Mutating a minibinder against a Bacteroidota LytTr domain

The target was a LytTr DNA-binding domain-containing protein from Bacteroidota, possibly just one domain of the full protein. Its site combined strand residues (Ala70 to Ser73, Glu76, Leu78, Ile82 and Ser83) with the C-terminal end, where Phe101, Ser102 and Lys104 sat in a helix and Arg105, Leu106 and Phe107 in a loop.

Target sequence: MIFKSEGFSRKLLLKDILYFESIGNDIKVALQNEFIMVPKISISELASHLQHKGFLRIHRSFIINQNQVAAISNHEALIGKISIPVGRSFREAFDHFARQFSAKRLF

The starting binder, 72 residues long: SKWIVSSPQDAIDLILYLIDRRKKSESLEIVRKLREVLKNSPNIGLVKLIEEYAEQGKYDKADEVAQELASQ

Backbone model:
Amino acid sequence: MIFKSEGFSRKLLLKDILYFESIGNDIKVALQNEFIMVPKISISELASHLQHKGFLRIHRSFIINQNQVAAISNHEALIGKISIPVGRSFREAFDHFARQFSAKRLF
Amino acid sequence: SKWIVSSPQDAIDLILYLIDRRKKSESLEIVRKLREVLKNSPNIGLVKLIEEYAEQGKYDKADEVAQELASQ
């Protein structure tokens, strides 16, 4: 997927993306050891493009890569070095994912 | 919060996160569960050491040992 950042185009593999965060009018694309800022894209538009590609919007400001989640609780998901809270209106989508995640739990 | 993890490596990542946030009680809960999972592992000594440092509030040392465990 190609993203425009700081006047340059950058091709990113979806598997290498941890999460997207909406910050003002921009999107932070979080990678393992860095991030890029993509101006003037809405998180809703981005979620539409990522439909059926293993990404899940769990908060008004966050889209996570389901394959990069290390741990979950009832109200947050650990991904990379941060925990992301589950927004109230995203509860049903998260609970569906959480059931699939919990079926493969170690503990 | 009750955390759910799918693998020992993910449990180590959670421990690192909780230690970094100085969440003593939560980190000890996860470390103790990991200790039971790894009770017959050659890595059990590292898990016990993480537990000991976390109990003492020695988070820098606990983090160092948890990173060593992650490298196994």
């Amino acid at each position: 997927m190609i993203f425009k950042s700081e006047g340059f185009s950058r091709k990113l593999l979806l598997k290498d993306i941890l999460y997207f965060e909406s910050i003002g009018n921009d999107i932070k694309v979080a990678l393992q050891n860095e991030f890029i800022m993509v101006p003037k894209i809405s998180i809703s538009e981005l979620a539409s493009h990522l439909q059926h590609k293993g990404f899940l919007r769990i908060h008004r400001s966050f889209i996570i890569n389901q394959n990069q989640v290390a741990a979950i609780s009832n109200h947050e998901a650990l991904i990379g070095k941060i925990s992301i809270p589950v927004g109230r209106s995203f509860r049903e989508a998260f609970d569906h994912f959480a059931r699939q995640f919990s079926a493969k739990r170690l503990f | 919060s009750k955390w759910i993890v799918s693998s020992p490596q993910d449990a180590i990542d959670l421990i690192l996160y909780l230690i970094d946030r100085r969440k003593k009680s939560e980190s000890l809960e996860i470390v103790r569960k990991l200790r039971e999972v790894l009770k017959n592992s050659p890595n059990i000594g590292l898990v016990k050491l993480i537990e000991e440092y976390a109990e003492q509030g020695k988070y820098d040392k606990a983090d160092e040992v948890a990173q060593e465990l992650a490298s196994q």

The binder met this site with its N-terminal loop and first two helices. All structures and binding effects here were predicted by evaluating modelled interfaces, not measured. Each trial was made on and compared with the best design so far, called the template.

Trial 1 changed aspartate 13 to arginine in the binder's first helix, where the aspartate only grazed the target's Ala70 and Leu78. The mutation was predicted to stabilize the complex, and this design became the template. The arginine grazed the same residues, so the contacts did not explain the gain, though losing a negative charge one turn from the binder's Asp10 may have helped.

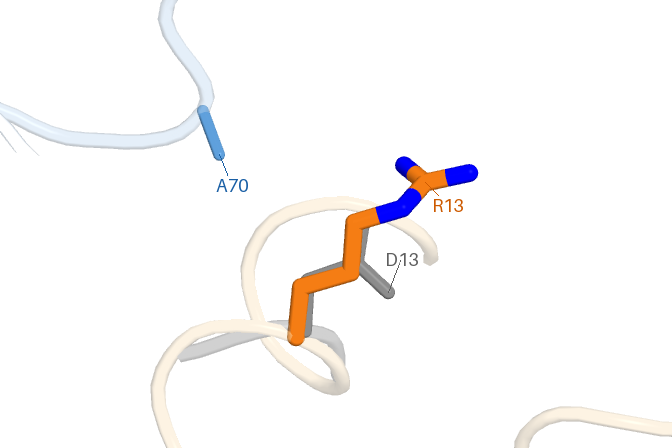
Aspartate 13 to arginine beside target Ala70, with the old side chain gray, the new one orange and the target blue. Here and below, any dashes link polar atoms that lie close in one sampled model; a bond that most other predictions lack is treated as absent in the text.

Trial 2 took aspartate 10 to glycine, removing a first-helix side chain that rested on the target's Ala70. Computed binding hardly moved, and the template stayed. Glycine barely reached Ala70, but the binder's Arg13 now packed there and its Ser6 met the target's Phe101, perhaps making up the difference.

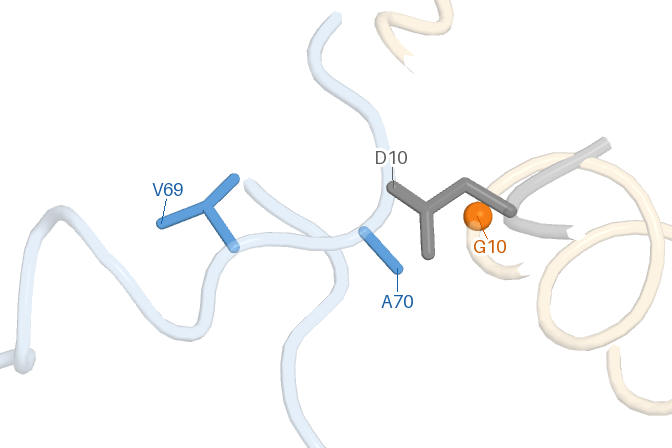
Aspartate 10 to glycine, with target Val69 and Ala70.

Trial 3 mutated the same residue against the target's Ala70, this time aspartate 10 to valine. The design was predicted to bind far worse and was dropped. No reliable binding pose emerged. Valine branches right next to the backbone and may have been too wide for this spot.

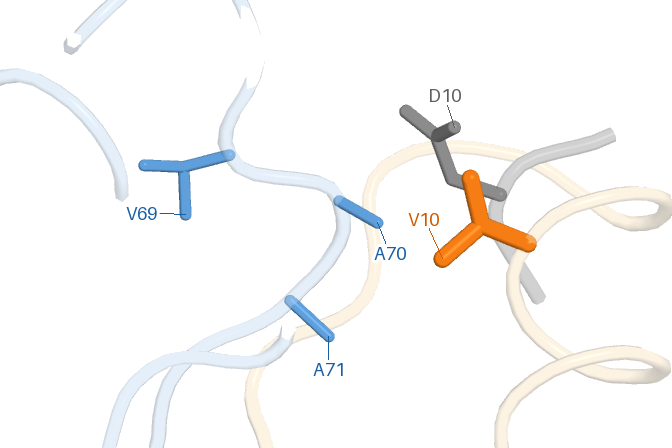
Aspartate 10 to valine, with target Val69, Ala70 and Ala71.

Trial 4 combined serine 1 to isoleucine and serine 6 to aspartate in the loop with isoleucine 30 to leucine and lysine 33 to glutamine in the second helix. In the template, Ser1 had no lasting contact, Ser6 skimmed the target's Ala70 and C-terminal end, and Ile30 and Lys33 lay against its Phe107. Computed binding went down sharply, and the set was discarded. Ile1 brushed the target's Ser73 and Glu76, Asp6 packed against Phe101 and Lys104, and the other two stayed on Phe107. Partly burying a new charge at position 6 could have been costly, but no single mutation could be blamed.

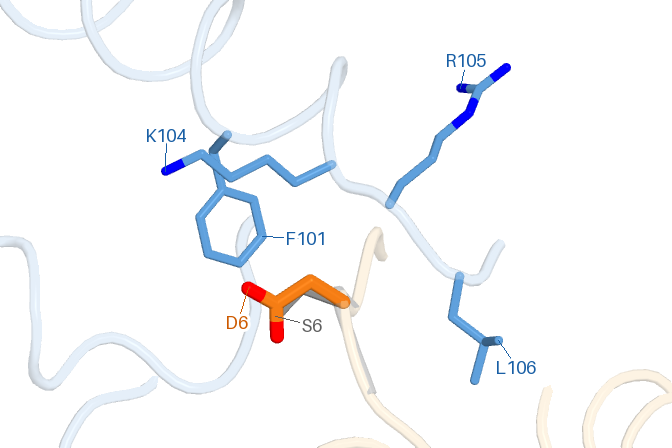
Serine 6 to aspartate, with target Phe101, Lys104, Arg105 and Leu106.

Trial 5 changed leucine 34 to valine in the second helix, at a position in faint contact with the target's Phe107. It was predicted to bind about as well as the template and was not kept. Valine did pack against Phe107, but the ring already had several binder side chains around it and perhaps gained little from another.

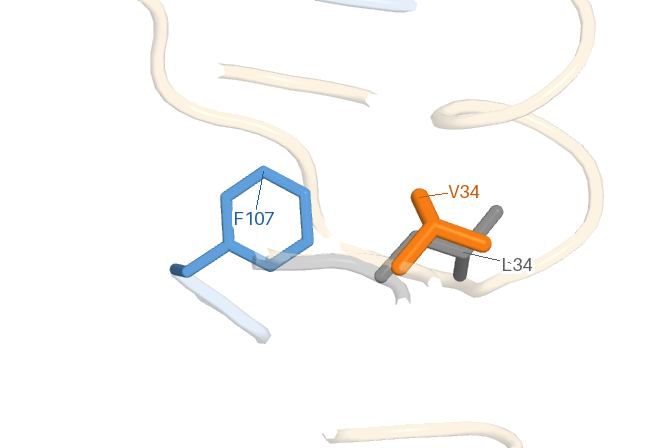
Leucine 34 to valine beside target Phe107.

Trial 6 made four mutations: proline 8 to phenylalanine, aspartate 10 to alanine, isoleucine 30 to leucine and leucine 34 to glutamine. Pro8 had rested on the target's Leu106 and Asp10 on Ala70, while Ile30 packed against Phe107 and Leu34 grazed it. Together they were predicted to destabilize the complex severely, so the template stood. The binder found no dependable pose. A bulky ring at the start of the first helix or a polar group near Phe107 might have been responsible, but neither was tested alone.

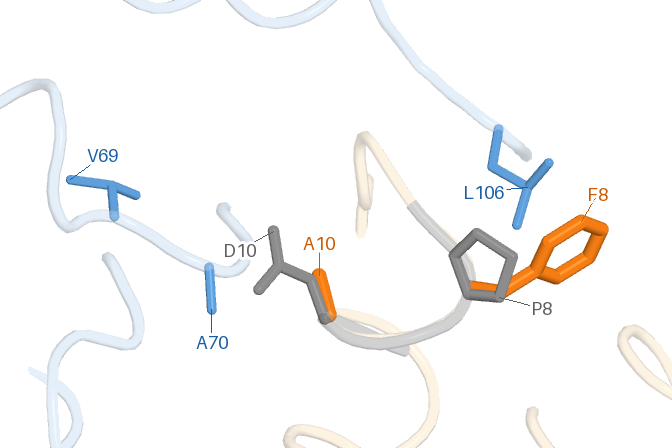
Aspartate 10 to alanine and proline 8 to phenylalanine, with target Val69, Ala70 and Leu106.

Trial 7 changed leucine 14 to lysine, where the first helix lay across the target's Ala71 and Leu78. The variant was predicted to bind much more weakly and was rejected. Its placement on the target was uncertain, plausibly because a nonpolar patch offers nothing to compensate a buried charge.

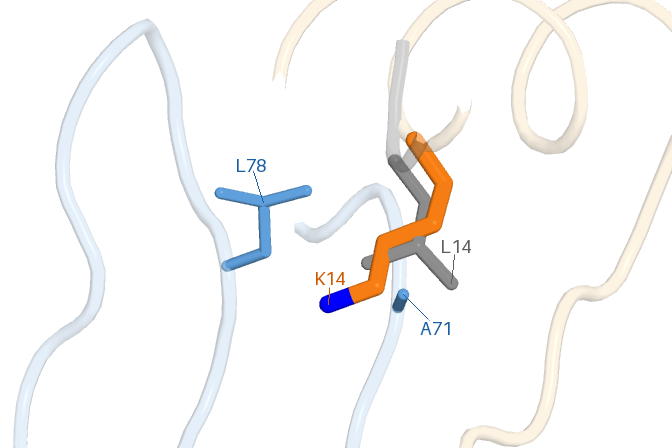
Leucine 14 to lysine, with target Ala71 and Leu78.

Trial 8 took leucine 14 to phenylalanine, over the same target pair, Ala71 and Leu78. Computed binding fell steeply, and leucine stayed. The ring reached both residues, but the binder's Trp3 lost Leu78, Val5 lost Ala71, and Tyr17 slid from Ser83 toward Lys81 and Ile82. The larger side chain seemed to push its neighbors out of place, and a new contact between binder Ser6 and target Phe101 did not compensate.

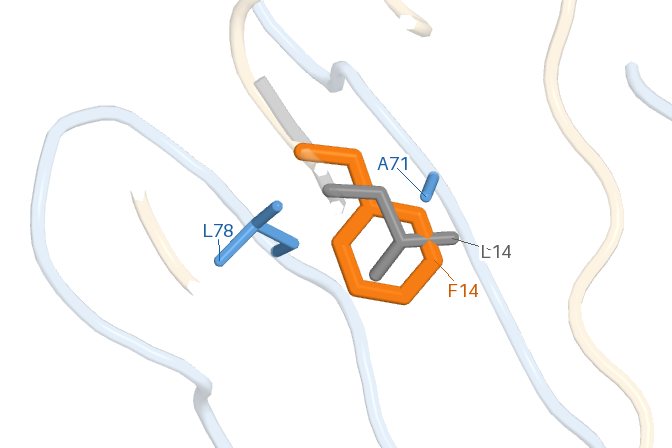
Leucine 14 to phenylalanine, with target Ala71 and Leu78.

Trial 9 changed tyrosine 17 to lysine, one turn further along, where the ring covered the target's Leu78 and Ser83. This was predicted to bind worse and was not carried forward. Lysine kept Leu78 and hydrogen bonded to the backbone of the target's Lys81, while the binder's Arg21 gained a salt bridge to Glu76 and a hydrogen bond to Ser83. However, binder Trp3 came off Leu78. Exposed polar bonds compete with water, and these probably could not replace the ring's packing.

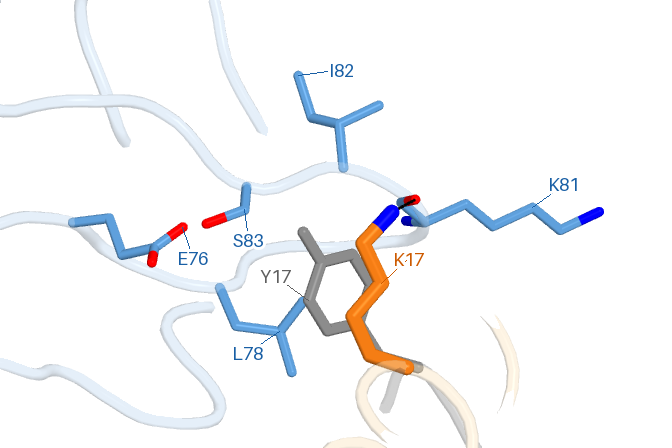
Tyrosine 17 to lysine, with target Glu76, Leu78, Lys81, Ile82 and Ser83.

Trial 10 mutated leucine 14 to glycine, removing the side chain that sat on the target's Ala71 and Leu78. A large drop in computed binding left the template in place. Glycine scarcely reached Leu78, although binder Ser6 and Tyr17 picked up the target's Phe101 and Ile82, respectively. It likely left a hollow in the interface and loosened the helix too.

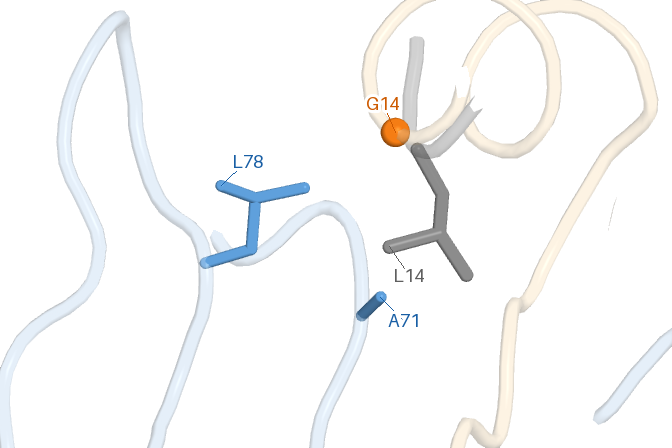
Leucine 14 to glycine, with target Ala71 and Leu78.

Trial 11 changed isoleucine 4 to lysine. This loop residue made a backbone-to-backbone hydrogen bond with the target's Ile72 and packed among Phe101, Ser102 and Arg105. The mutation was predicted to destabilize the complex and was set aside. Lysine preserved those contacts and even added a hydrogen bond to Ser102. The cost may have come from putting a positive charge near Arg105, or from losing the branched shape that favors an extended backbone.

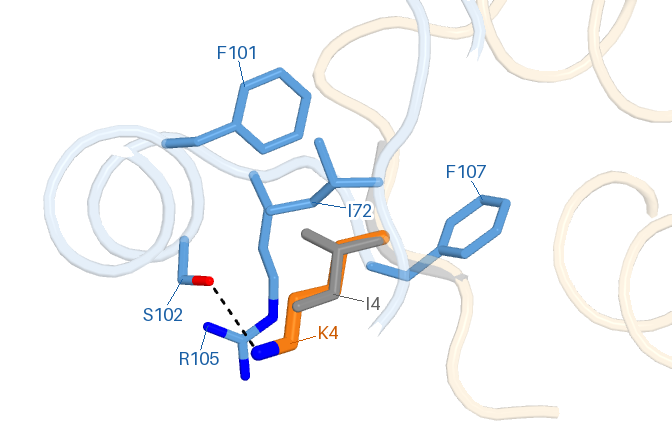
Isoleucine 4 to lysine, with target Ile72, Phe101, Ser102, Arg105 and Phe107.

Trial 12 tried leucine 14 to tyrosine, again at the contact with the target's Ala71 and Leu78. It was predicted to bind far more weakly, and the template was unchanged. Tyrosine touched both, but binder Val5 lost Ala71, while Tyr17 gained Lys81 and Ile82 and Ser6 gained Phe101. The resemblance to phenylalanine suggested a space too tight for an aromatic ring.

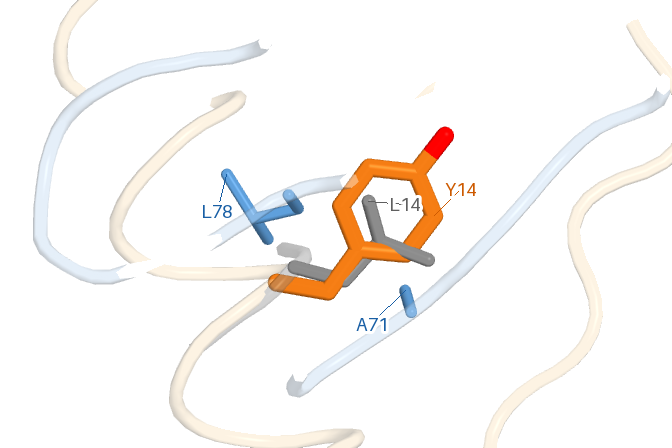
Leucine 14 to tyrosine, with target Ala71 and Leu78.

Trial 13 changed aspartate 10 to tryptophan, at the position resting on the target's Ala70. Computed binding went far down, so it was not adopted. Tryptophan reached the target's Gln68 as well as Ala70, but binder Trp3 lost Ser73 and Val5 lost Ala71. Since glycine was tolerated and valine was not, the likeliest reading was that bulk here interfered with the binder's seating.

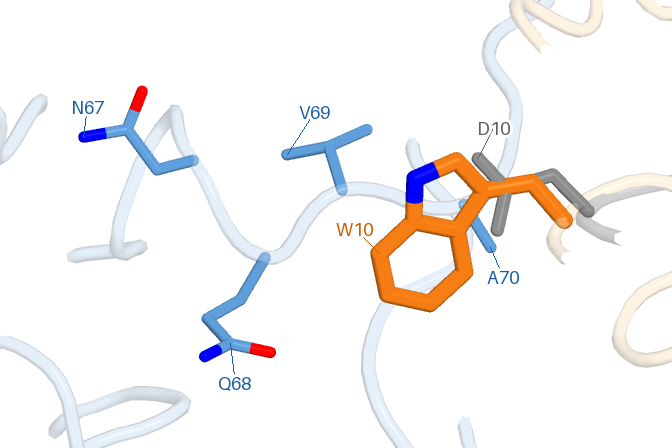
Aspartate 10 to tryptophan, with target Asn67, Gln68, Val69 and Ala70.

Trial 14 took isoleucine 19 to leucine, a first-helix position with no consistent target contact. The design was predicted to bind more tightly and became the new template, carrying Arg13 and Leu19. Leucine made no steady contact either, so any benefit was presumably indirect. It suits helices better than isoleucine and may have improved the binder's own packing.

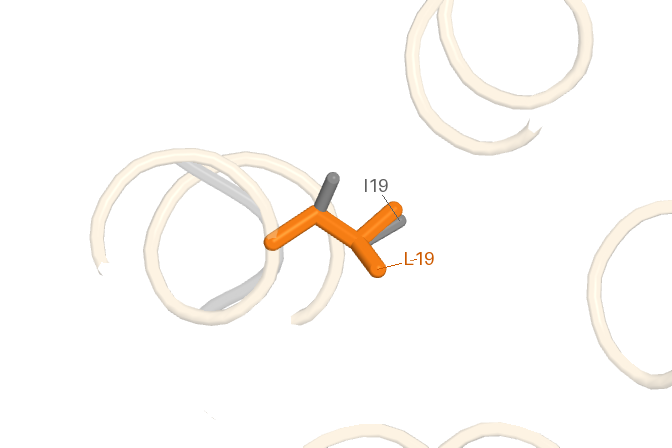
Isoleucine 19 to leucine, with no target residue close enough to draw.

Trial 15 changed tyrosine 17 to glutamine. In this template the ring lay on the target's Leu78, Ile82 and Ser83. Computed binding went down, and tyrosine was retained. Glutamine held only Leu78, and, as with lysine, binder Trp3 lost Leu78 while Arg21 formed a salt bridge to the target's Glu76. Both results suggested that the broad ring covered this patch and helped seat Trp3.

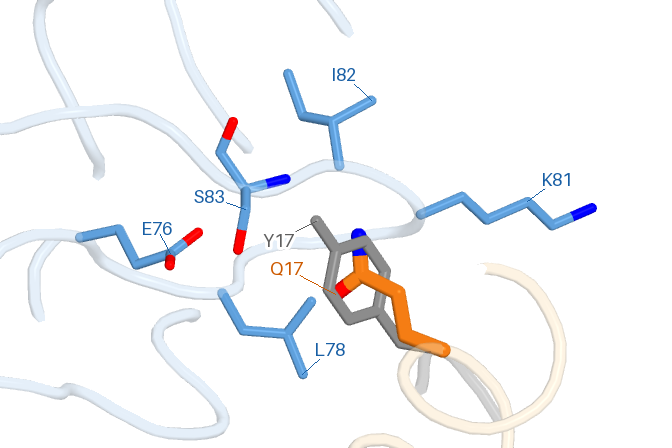
Tyrosine 17 to glutamine, with target Glu76, Leu78, Lys81, Ile82 and Ser83.

Trial 16 mutated serine 7 to arginine, just ahead of the first helix, where the serine lightly touched the target's Leu106. The result was predicted to bind much worse and was discarded. The binder took a different pose, with the arginine hydrogen bonded to the backbone of the target's Asn33, outside the original site. Serine often caps the start of a helix, and losing that cap might have unsettled the loop.

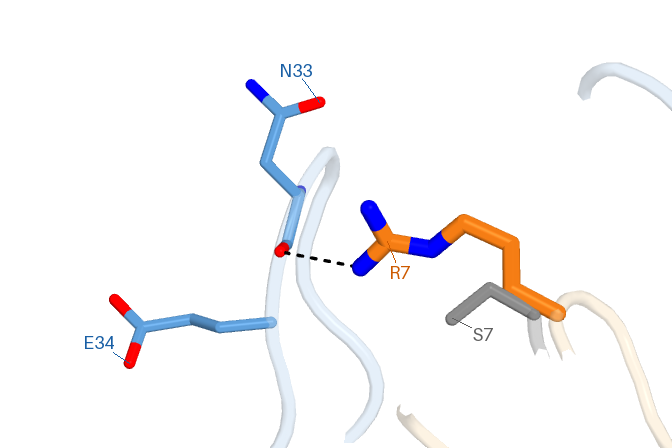
Serine 7 to arginine, with the old binder laid onto the new pose near target Asn33 and Glu34.

Trial 17 combined lysine 2 to arginine, isoleucine 4 to threonine, aspartate 10 to glycine and glutamate 52 to lysine. Lys2 had skimmed the target's Ile72, Ser73 and Asn74, and Ile4 had bonded to Ile72's backbone while packing against Ile72, Phe101, Ser102 and Arg105. Asp10 had rested on Ala70, and Glu52, in the third helix, had no regular contact. The combination was predicted to bind better, and all four mutations entered the template.

Arg2 formed a salt bridge with the target's Glu76. Thr4, branched like isoleucine and uncharged, kept the backbone bond and the packing except that on Ile72. Gly10 only brushed Ala70, binder Ser6 settled against Phe101, and Lys52 still had no steady contact. The salt bridge was a plausible contributor, but the gain belonged to the set. Only Gly10 had been tried alone, with little effect.

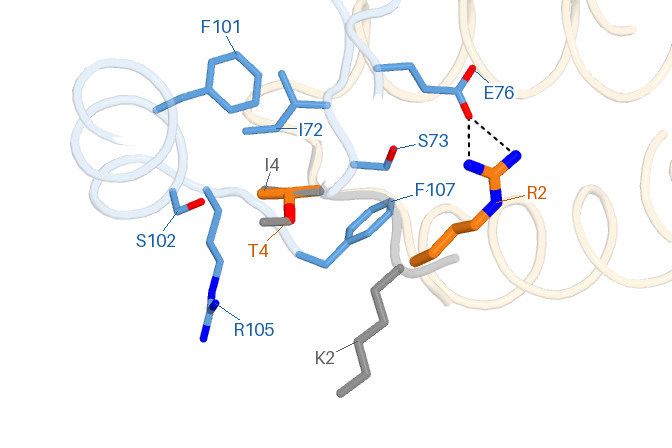
Isoleucine 4 to threonine and lysine 2 to arginine, with target Ile72, Ser73, Glu76, Phe101, Ser102, Arg105 and Phe107.

Trial 18 changed arginine 13 to glutamine, at a position now packed against the target's Ala70. Computed binding was essentially level, so arginine remained. Glutamine made only glancing contact with the target's Ala70, Leu78 and Gly80. This hinted that the first trial's gain came more from removing aspartate than from adding a positive charge.

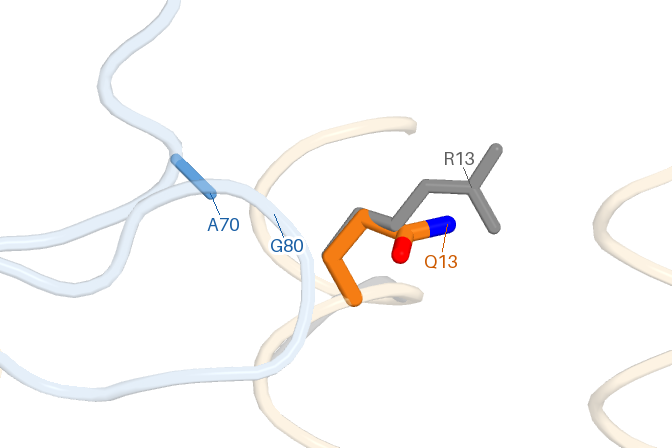
Arginine 13 to glutamine, with target Ala70 and Gly80.

Trial 19 took lysine 33 to glutamate, where the second helix leaned on the target's Phe107. The mutation was predicted neither to stabilize nor to destabilize the complex appreciably, and it was not kept. Glutamate packed against Phe107 too, suggesting that the contact relied on the side chain's carbon stem rather than its charge.

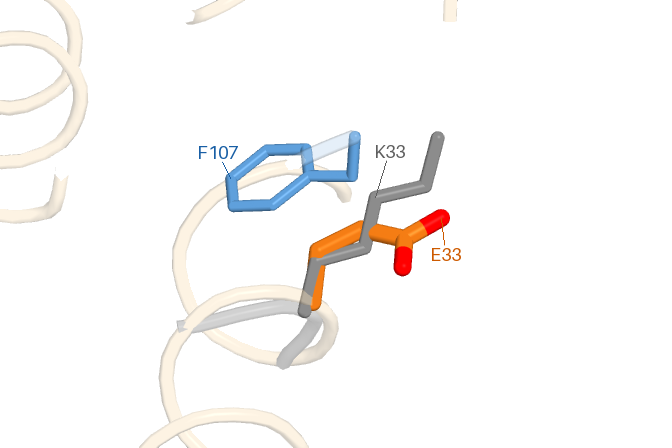
Lysine 33 to glutamate beside target Phe107.

The best design overall came from trial 17. It carried Arg2, Thr4, Gly10, Arg13, Leu19 and Lys52, had a confidently modelled interface, and was predicted to bind far better than the starting binder.

Final sequence: SRWTVSSPQGAIRLILYLLDRRKKSESLEIVRKLREVLKNSPNIGLVKLIEKYAEQGKYDKADEVAQELASQ

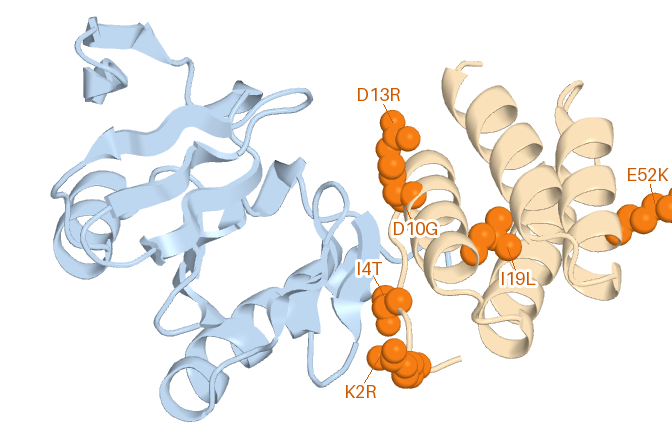
The final complex, with the target pale blue, the binder pale orange and the side chains that differ from the start as orange spheres.

For this target, the predictions favored an extended binder loop whose backbone bonded to the target's Ile72 at position 4 and to Leu106 and Phe107 at position 5, backed by close-fitting nonpolar side chains. Binder Trp3, Val5 and Leu14 covered the target's Ala71 and Leu78 between them, while Pro8, Ala11, Ile30, Lys33 and Val37 surrounded Leu106 and Phe107. Several of these were never varied alone, so their importance rested on the modelled contacts. The clearest preferences were for leucine at 14, tyrosine at 17, and glycine or aspartate at 10. Isoleucine or threonine fitted at 4, and arginine at 2, facing the target's Glu76, was part of the best combination. Position 13 accepted arginine or glutamine, 33 either charge, and 34 leucine or valine.

The predictions argued against aromatic rings, lysine or glycine at 14, valine or tryptophan at 10, lysine at 4, arginine at 7 and aspartate at 13. They also disfavored trading the ring at 17 for a flexible polar side chain, even when new hydrogen bonds or salt bridges came with it.